Designing a minibinder for a Nostoc calcium-binding protein

A phenylalanine on a strand of the target, a calcium-binding protein from Nostoc sp., touches both a helix and a strand of the 79-residue starting binder. Every structure and binding outcome here comes from prediction, and none has been measured.

Target sequence: MNGAAESLSATAIGNITTTYNATTGTLTLSGTDTIANYRQVLSSLTYNNTAASVNTSDRFIQFVVNDGQAFSNTSTVANTTLSFNLKLTGTSCADILTGTSGNNIIKGLAGNDTLIGGAGADKFLYNTNAPFALTAVGVDVITDFKHCQGDKIILDKTTFNAIASTPGTGFSNKSDFQITSSAATSTAKIVYDAVSGQLFYNQNGSAAGFGSGGLFATLTGAPTLTASDFVLQA

Starting binder: MWFRLKDHRRALEALLDYLQEKRGDDDGKPRPLEVEIQLFDTKEDLDEAQRRLLKNALDANRKARLVDTKATADEEEDE

Backbone model:
């Protein structure tokens, strides 16, 4: 993927030597030392990429431990997938933003976007640096929101300025959030329709209409949400 | 761009658990270990490497354990 721009390194201690072979992409730790010291060196493992444009496809890392016994030498193999945490920013047009298997921040901006978190704990960020306007936010589709993966919808109070709750996870003012299939008659500022998967900003807090707010997202499959799936930021 | 491997703890724990199980205990005695950590661009290349290791272990009558974990790379400000 990025070839010679990629490397692994670790901080050597004690009698442990670290050697990196750039041709094979292999970091070797060797020497006679305790398991505790090997654990400490392994906990310092880092990945570096010096490419001007990093390829963000997953990487795969294999760990092989050889115990050095002449007649009973055994290998223990552990594998890990290295995923990249991205910040994806859309345009003023309709975009398709697709995350990695890592923890992504996805900001669609204007346009009716398709937002795909992928695996990982993803953050769907709504901030236009201005008060909410339908033309500046659009109506997005979030295709794969998963509470169990730690996905969050981030509402910036600069944009959602009618929300009374303070920054943090969930809504400190419980009247700010309601789950109902009758969104048009709700007085909550943020309304989720658990039948349709639709999210509304009820800017004026009125039981009639949404003021300058409106529908801004549809969550495909109408997943179960709670207040804790939202994070408010200043 | 420099990343720390977060969440590699499970892979590390599996490696160390195997070593402790093979000995029965760990009294802090130094050992002539070798750890190879190899980066692969594709799952297919990793799977091929794993098949070769398992074949070599079977040919040498060795024990091989496989542990899959997930780690993430974060963009970090330069240190």
């Amino acid at each position: 993927m990025n070839g010679a721009a990629e490397s692994l390194s670790a901080t050597a201690i004690g009698n442990i030597t670290t050697t990196y072979n750039a041709t094979t992409g292999t970091l070797t730790l060797s020497g006679t030392d305790t398991i505790a010291n090997y654990r400490q060196v392994l906990s310092s493992l880092t990945y570096n990429n010096t490419a001007a444009s990093v390829n963000t496809s997953d990487r795969f890392i294999q760990f092989v431990v050889n115990d050095g016994q002449a007649f009973s030498n055994t290998s223990t193999v552990a594998n890990t997938t290295l995923s990249f945490n991205l910040k994806l920013t859309g345009t003023s047009c309709a975009d398709i933003l697709t995350g990695t298997s890592g923890n992504n921040i996805i900001k669609g901006l204007a346009g009716n976007d398709t937002l795909i978190g992928g695996a990982g704990a993803d953050k769907f960020l709504y901030n236009t640096n201005a008060p909410f306007a339908l033309t500046a936010v659009g109506v997005d589709v979030i295709t794969d929101f998963k509470h169990c993966q730690g996905d969050k919808i981030i509402l910036d109070k600069t944009t959602f300025n009618a929300i009374a709750s303070t920054p943090g996870t969930g809504f400190s003012n419980k009247s700010d959030f309601q789950i109902t299939s009758s969104a048009a008659t709700s007085t909550a500022k943020i309304v989720y329709d658990a039948v349709s998967g639709q999210l509304f900003y009820n800017q004026n807090g009125s039981a009639a209409g949404f003021g300058s707010g409106g529908l801004f997202a549809t969550l495909t499959g109408a997943p179960t949400l709670t207040a804790s799936d939202f994070v408010l930021q200043a | 761009m420099w990343f720390r491997l977060k969440d590699h703890r499970r892979a590390l724990e599996a490696l160390l658990d195997y070593l402790q199980e093979k000995r029965g205990d760990d009294d802090g005695k130094p050992r002539p270990l070798e750890v190879e950590i190899q980066l692969f661009d594709t799952k297919e290349d990793l799977d091929e490497a794993q098949r070769r290791l398992l074949k070599n272990a079977l040919d040498a009558n060795r024990k091989a354990r496989l542990v899959d974990t997930k780690a993430t790379a974060d963009e970090e400000e330069d240190e």

That residue is target Phe63. Around it, three binder strands pair with the target backbone and two helices add side-chain contacts. Each variant is made from the parent, the best design so far.

The first variant is L16F+P32T+L46M+R62V. The helical leucines touch target Ile35 and Arg39, and Phe60, Gln62 and Asn79, respectively; the loop proline makes only glancing contact, and the arginine meets target Asn73. Predicted binding remains comparable. Methionine keeps its predecessor's partners and phenylalanine shifts toward target Tyr38 and Leu42, suggesting an even trade.

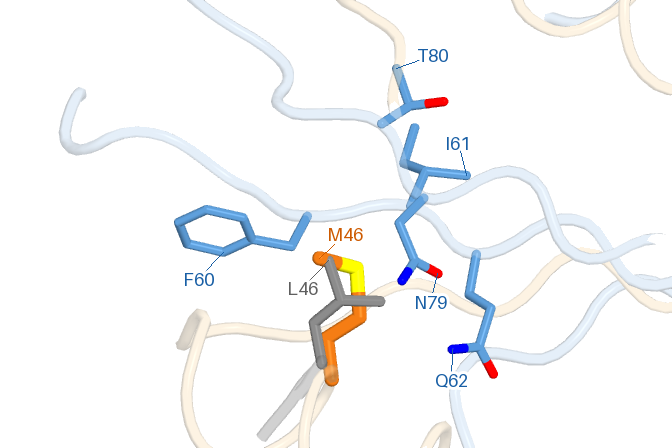
L46M beside target Phe60, Gln62 and Asn79, with the old side chain gray, the new one orange and target residues blue. These views use one predicted model apiece and draw its polar contacts as dashes; the description keeps to bonds found in a majority of the models.

R23F+P30N replaces a first-helix arginine with no lasting partner and a loop proline resting on target Thr32, Asp33 and Thr34. The pair is predicted to preserve affinity. Phenylalanine reaches target Ile35 and Asp67, perhaps offsetting the loop's loss of Thr34.

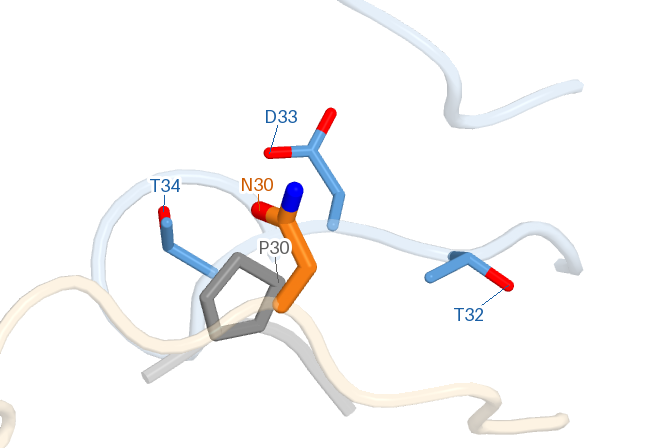
P30N beside target Thr32, Asp33 and Thr34.

R23F+V67T repeats the arginine swap and changes a third-strand valine paired with target Val77 and Asn79. In the model, this is binding-neutral. Phenylalanine again finds target Ile35 and Asp67, while threonine holds no steady contact.

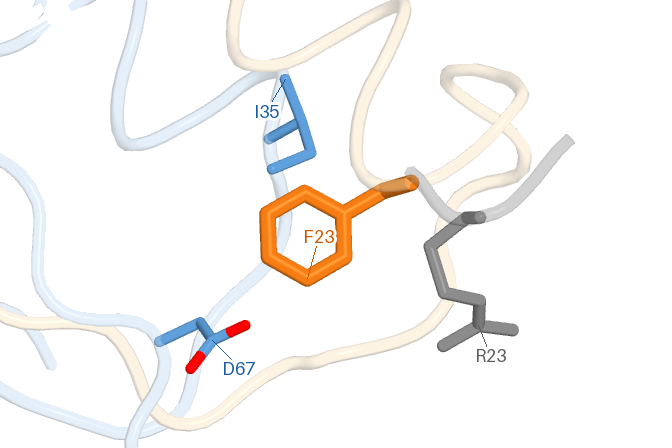
R23F beside target Ile35 and Asp67.

E34I+A64I alters a second-strand glutamate touching target Thr28 and a third-strand alanine grazing target Ser75. Predicted binding improves, and this becomes the parent. Binder Ile34 keeps only a backbone bond to target Asn66, while binder Ile64 lies against target Ser75 and Val77. Branched isoleucines may steady both strands, though neither swap can be credited alone.

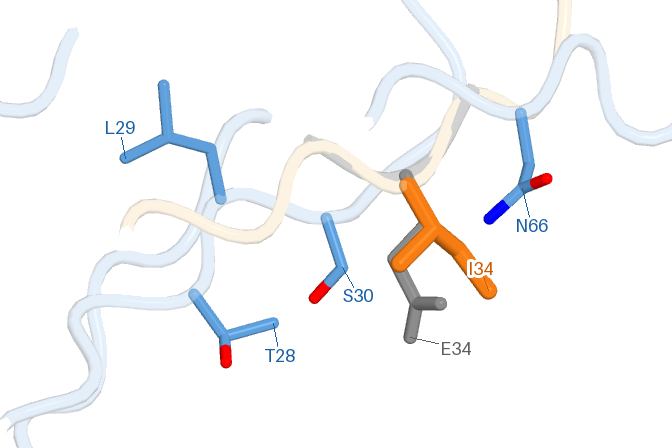
E34I beside target Thr28, Ser30 and Asn66.

I64L+R65I changes the new third-strand isoleucine and the next arginine, which lies on target Thr76. Affinity is expected to hold. Leucine keeps only target Ser75, and binder Ile65 covers target Thr74 and Thr76. Intact backbone pairing may explain the tolerance.

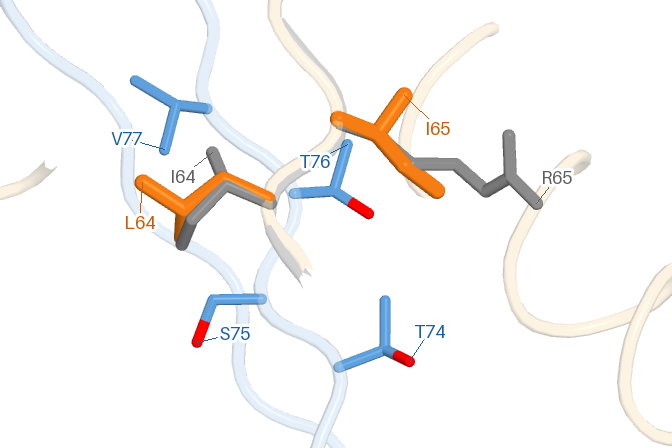
I64L+R65I along target Thr74 to Val77.

R9T+L16M+R62L replaces an unengaged helix arginine, the leucine on target Ile35 and Arg39, and the loop arginine now bonded to target Ser75. The combination is computed to be binding-neutral. Methionine retains only target Arg39 and the new leucine meets target Asn73 and Thr74, so the lost hydrogen bond seems dispensable.

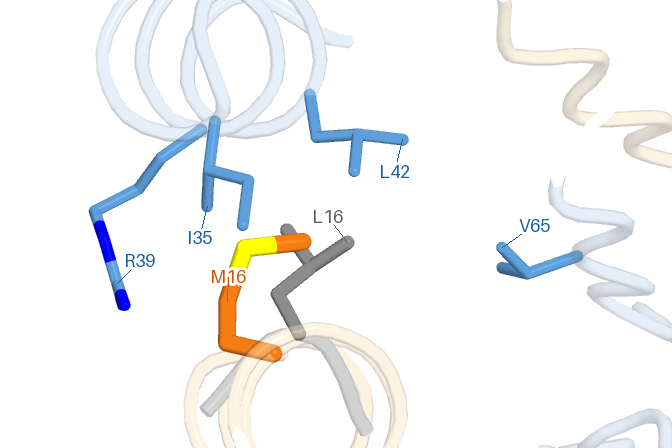
L16M beside target Ile35, Arg39 and Leu42.

V35L+I64Y enlarges the second-strand valine among target Leu29, Tyr38 and Val65, and the isoleucine on target Ser75 and Val77. Modelled binding stays comparable. Leucine adds target Leu42 but tyrosine only brushes Ser75, so gain and loss may cancel.

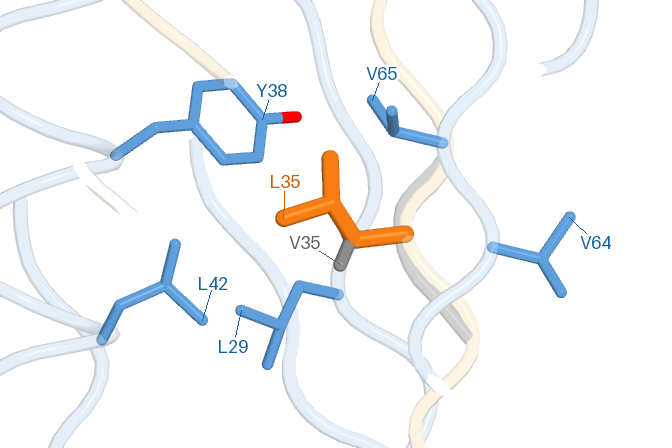
V35L among target Leu29, Tyr38, Leu42 and Val65.

F3L+Q20K+Q38A changes a first-strand phenylalanine against target Tyr47, Phe84 and Leu86, and glutamines bonded to target Arg39 and Thr24. It is predicted to preserve affinity. Both glutamine side-chain bonds vanish, and leucine's side chain reaches only target Phe84. The surviving strand pairing probably cushions these losses.

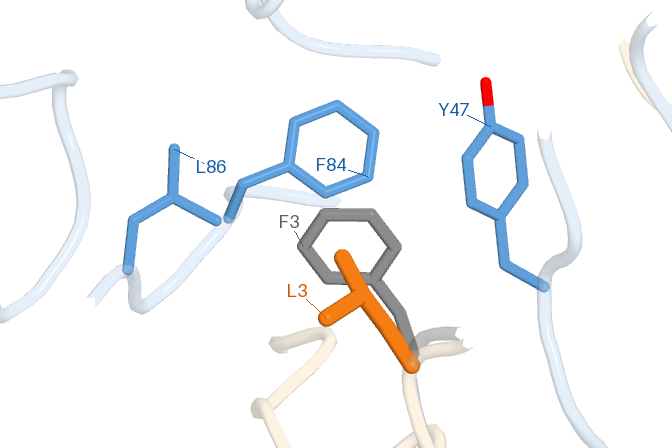
F3L beside target Tyr47, Phe84 and Leu86.

L15V+E36T+I37A shortens a helix leucine on target Thr76 to Ala78, a second-strand glutamate paired with target Val64, and an isoleucine among target Leu27, Leu29, Leu45 and Phe63. The model favors this variant, which becomes the parent. Valine reaches target Phe63 and Val65, threonine meets target Thr26 and Thr28, and alanine still touches Phe63. Smaller side chains may let helix and strand settle around that ring, but their separate contributions are unknown.

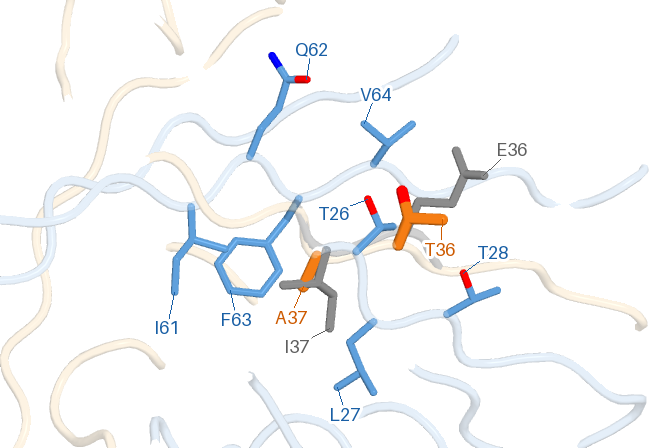
E36T+I37A beside target Thr26, Leu27, Thr28 and Phe63.

W2H+K29S+A37N replaces a first-strand tryptophan on target Asn48, a loop lysine skimming target Asp33 and Thr34, and the alanine at target Phe63. Predicted binding is little changed. Histidine bonds to target Asn48 and asparagine to the backbone of target Leu27, which may repay the cost of a polar group in oily surroundings.

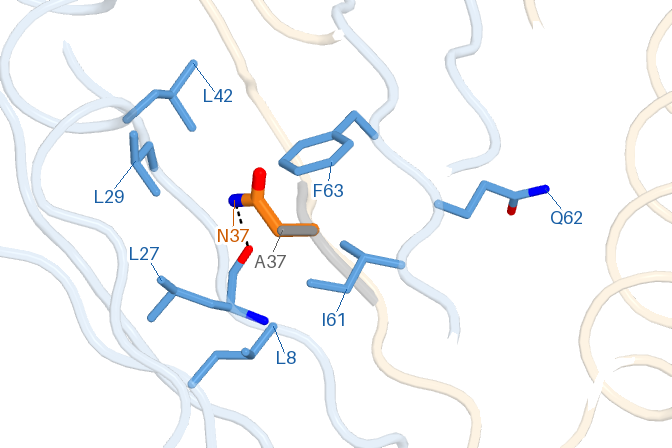
A37N among target Leu27, Ile61 and Phe63.

L46Y+A71Y changes the second-helix leucine on target Phe60, Gln62 and Asn79, and a third-strand alanine paired with target Thr81 and Ser83. It is predicted to reduce affinity sharply, so the parent stays. Binder Tyr46 bonds to target Asn79, and binder Tyr71 meets target Phe63, Thr80 and Leu82. These contacts do not explain the drop, although crowding by either ring is plausible.

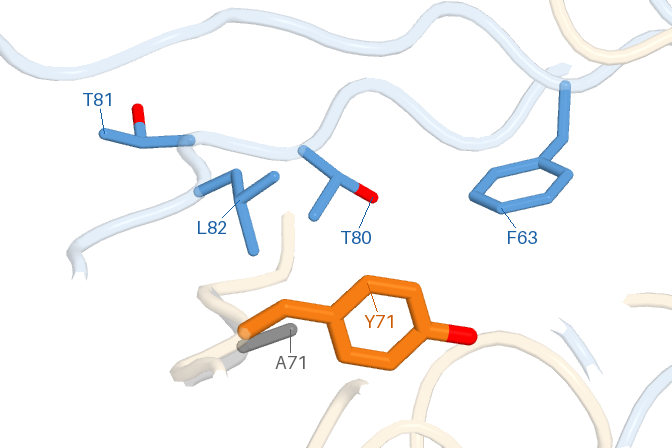
A71Y beside target Phe63, Thr80 and Leu82.

K43R+A49R alters a second-helix lysine on target Phe60 and an alanine with no regular partner. The swaps are binding-neutral in the model. Binder Arg43 keeps that contact and Arg49 finds none, so the added charge apparently goes unused.

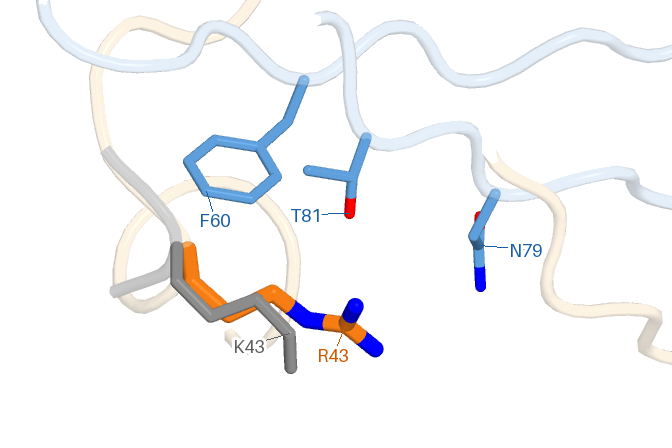
K43R beside target Phe60, Asn79 and Thr81.

W2R+K63D replaces the tryptophan on target Asn48 and a third-strand lysine on target Thr74. Computed binding remains comparable. Arginine moves to target Thr46, while aspartate keeps the backbone bonds to target Asn73 and Ser75, which seem to matter more than charge here.

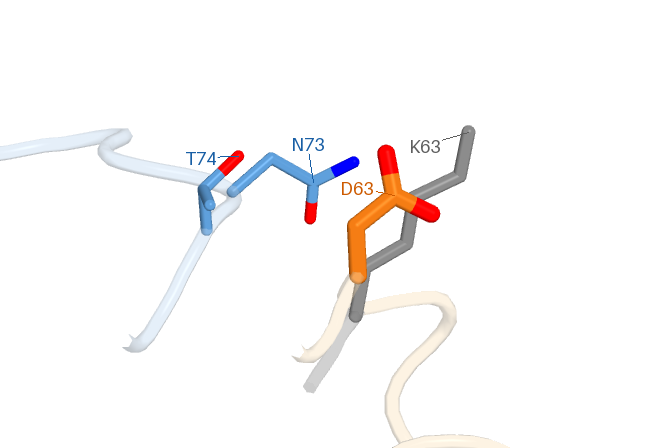
K63D beside target Asn73 and Thr74.

M1K+R65N changes the terminal methionine on target Val54 and the arginine paired with target Ser75 and Val77. Affinity is expected to be preserved. Lysine loses target Val54 and asparagine gains target Thr76, but both retain their backbone bonds, which probably suffices.

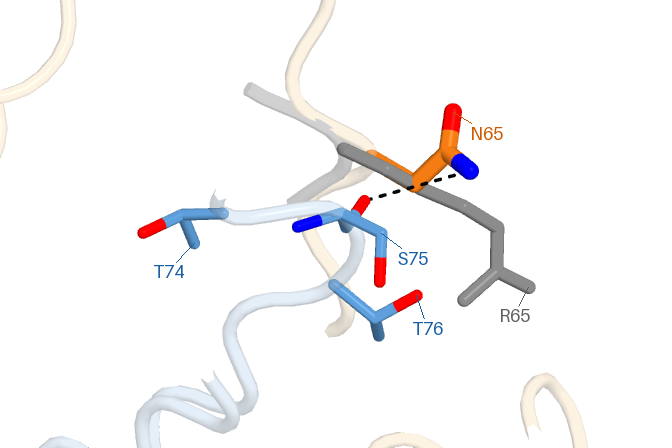
R65N beside target Thr74, Ser75 and Thr76.

W2R+R23F+Q38R+R62V alters the tryptophan on target Asn48, the glutamine on target Thr26, and arginines now bonded to target Asp67 and Ser75. The set is modelled as binding-neutral. Binder Arg38 keeps the glutamine's bond to target Thr24, and binder Lys22 takes over the salt bridge to target Asp67, a possible compensation.

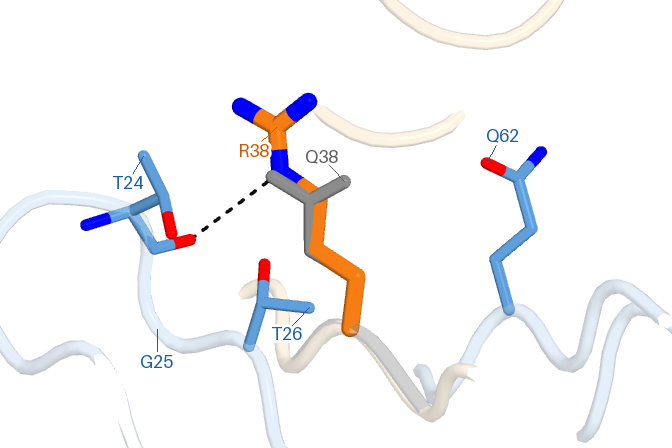
Q38R beside target Thr24, Thr26 and Gln62.

H8L+D25L+N61G+R65P replaces a helix histidine bonded to target Leu42, a free loop aspartate, a loop asparagine bonded to target Asn73, and the arginine paired with target Ser75 and Val77. Predicted binding stays level. The leucines find target Leu45 and Phe63, and Asp67 and Gln69, respectively. That may balance the losses: glycine lets go, and proline, lacking an amide hydrogen, pairs only with target Val77.

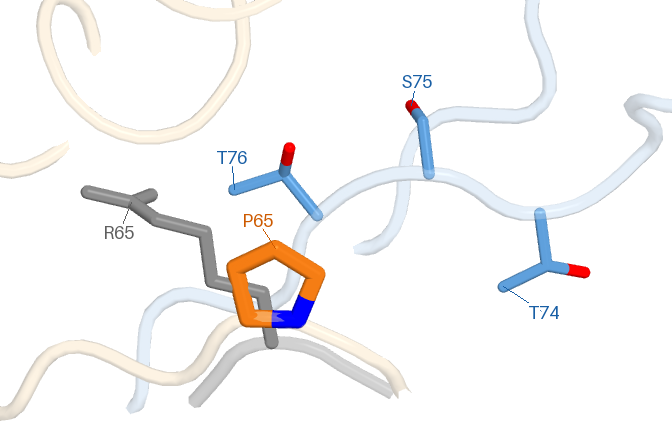
R65P beside target Thr74, Ser75 and Thr76.

R65F+V67T+A73F+E77P changes the third-strand arginine and valine paired along target Ser75 to Asn79, an alanine touching target Phe84, and a tail glutamate bridged to target Lys87. It is predicted to enhance affinity and becomes the parent. Binder Phe73 reaches target Tyr47, Arg59, Ile61, Leu82 and Phe84, binder Phe65 covers target Thr74 and Thr76, and the salt bridge goes. Filling a largely hydrophobic hollow at position 73 is the likeliest reason, since V67T and similar packing at 65 appeared in neutral variants, but no variant isolates it.

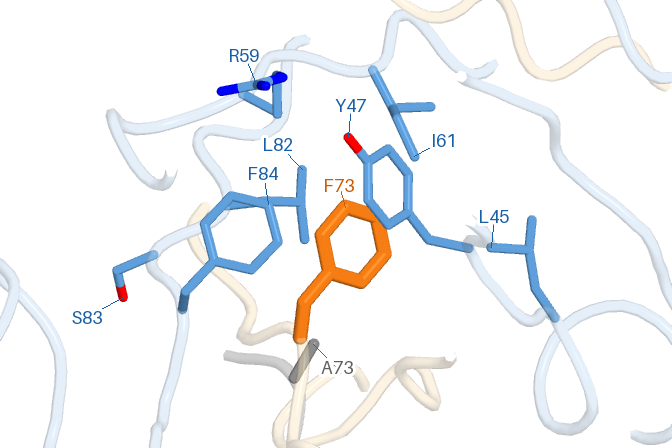
A73F among target Tyr47, Arg59, Ile61, Leu82 and Phe84.

F3Y+A37Y alters the phenylalanine against target Tyr47, Phe84 and Leu86, and the alanine at target Phe63. In the model, this strongly disfavors binding. Binder Tyr3 loses target Leu86, while binder Tyr37 meets target Leu45, Ile61 and Phe63. The latter ring may overfill a space that accepts alanine, asparagine or isoleucine, though the new hydroxyl at position 3 could also contribute.

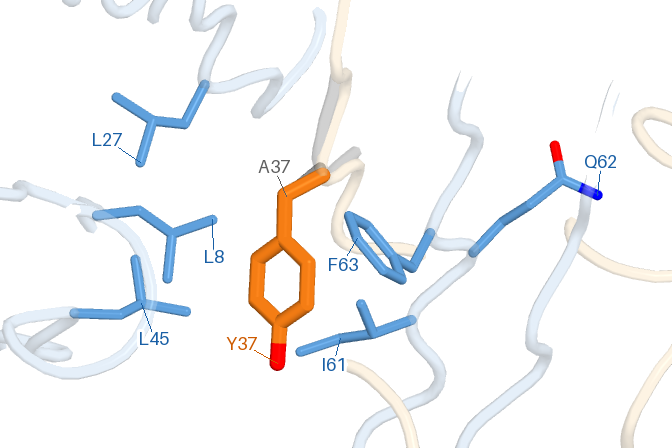
A37Y among target Leu27, Leu45, Ile61 and Phe63.

The best design carries E34I+A64I, L15V+E36T+I37A and R65F+V67T+A73F+E77P, and is predicted to bind far better than the start.

Final binder: MWFRLKDHRRALEAVLDYLQEKRGDDDGKPRPLIVTAQLFDTKEDLDEAQRRLLKNALDANRKIFLTDTKATFDEEPDE

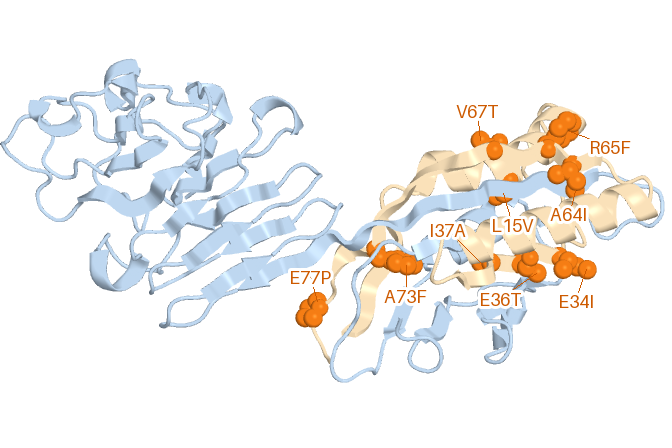
The final complex, with the target pale blue, the binder pale orange and side chains that differ from the start as orange spheres.

The predictions favor a binder that pairs with the target backbone along binder positions 1 to 5, 34 to 40 and 63 to 75, with strand-forming side chains such as Ile34, Thr36 and Ile64. Around target Phe63 they favor compact residues: binder Ala11, Val15 and Ala37. Beside target Tyr47 and Phe84 they favor larger hydrophobic ones, with phenylalanine at binder position 73 and phenylalanine or leucine at 3. Binder positions 2, 62 and 65 tolerate varied chemistry, and individual side-chain hydrogen bonds often appear expendable. The swaps to avoid are the tyrosine pairs at 46 and 71 and at 3 and 37, each of which puts a bulky ring against target Phe63, although these preferences all rest on swaps made in groups.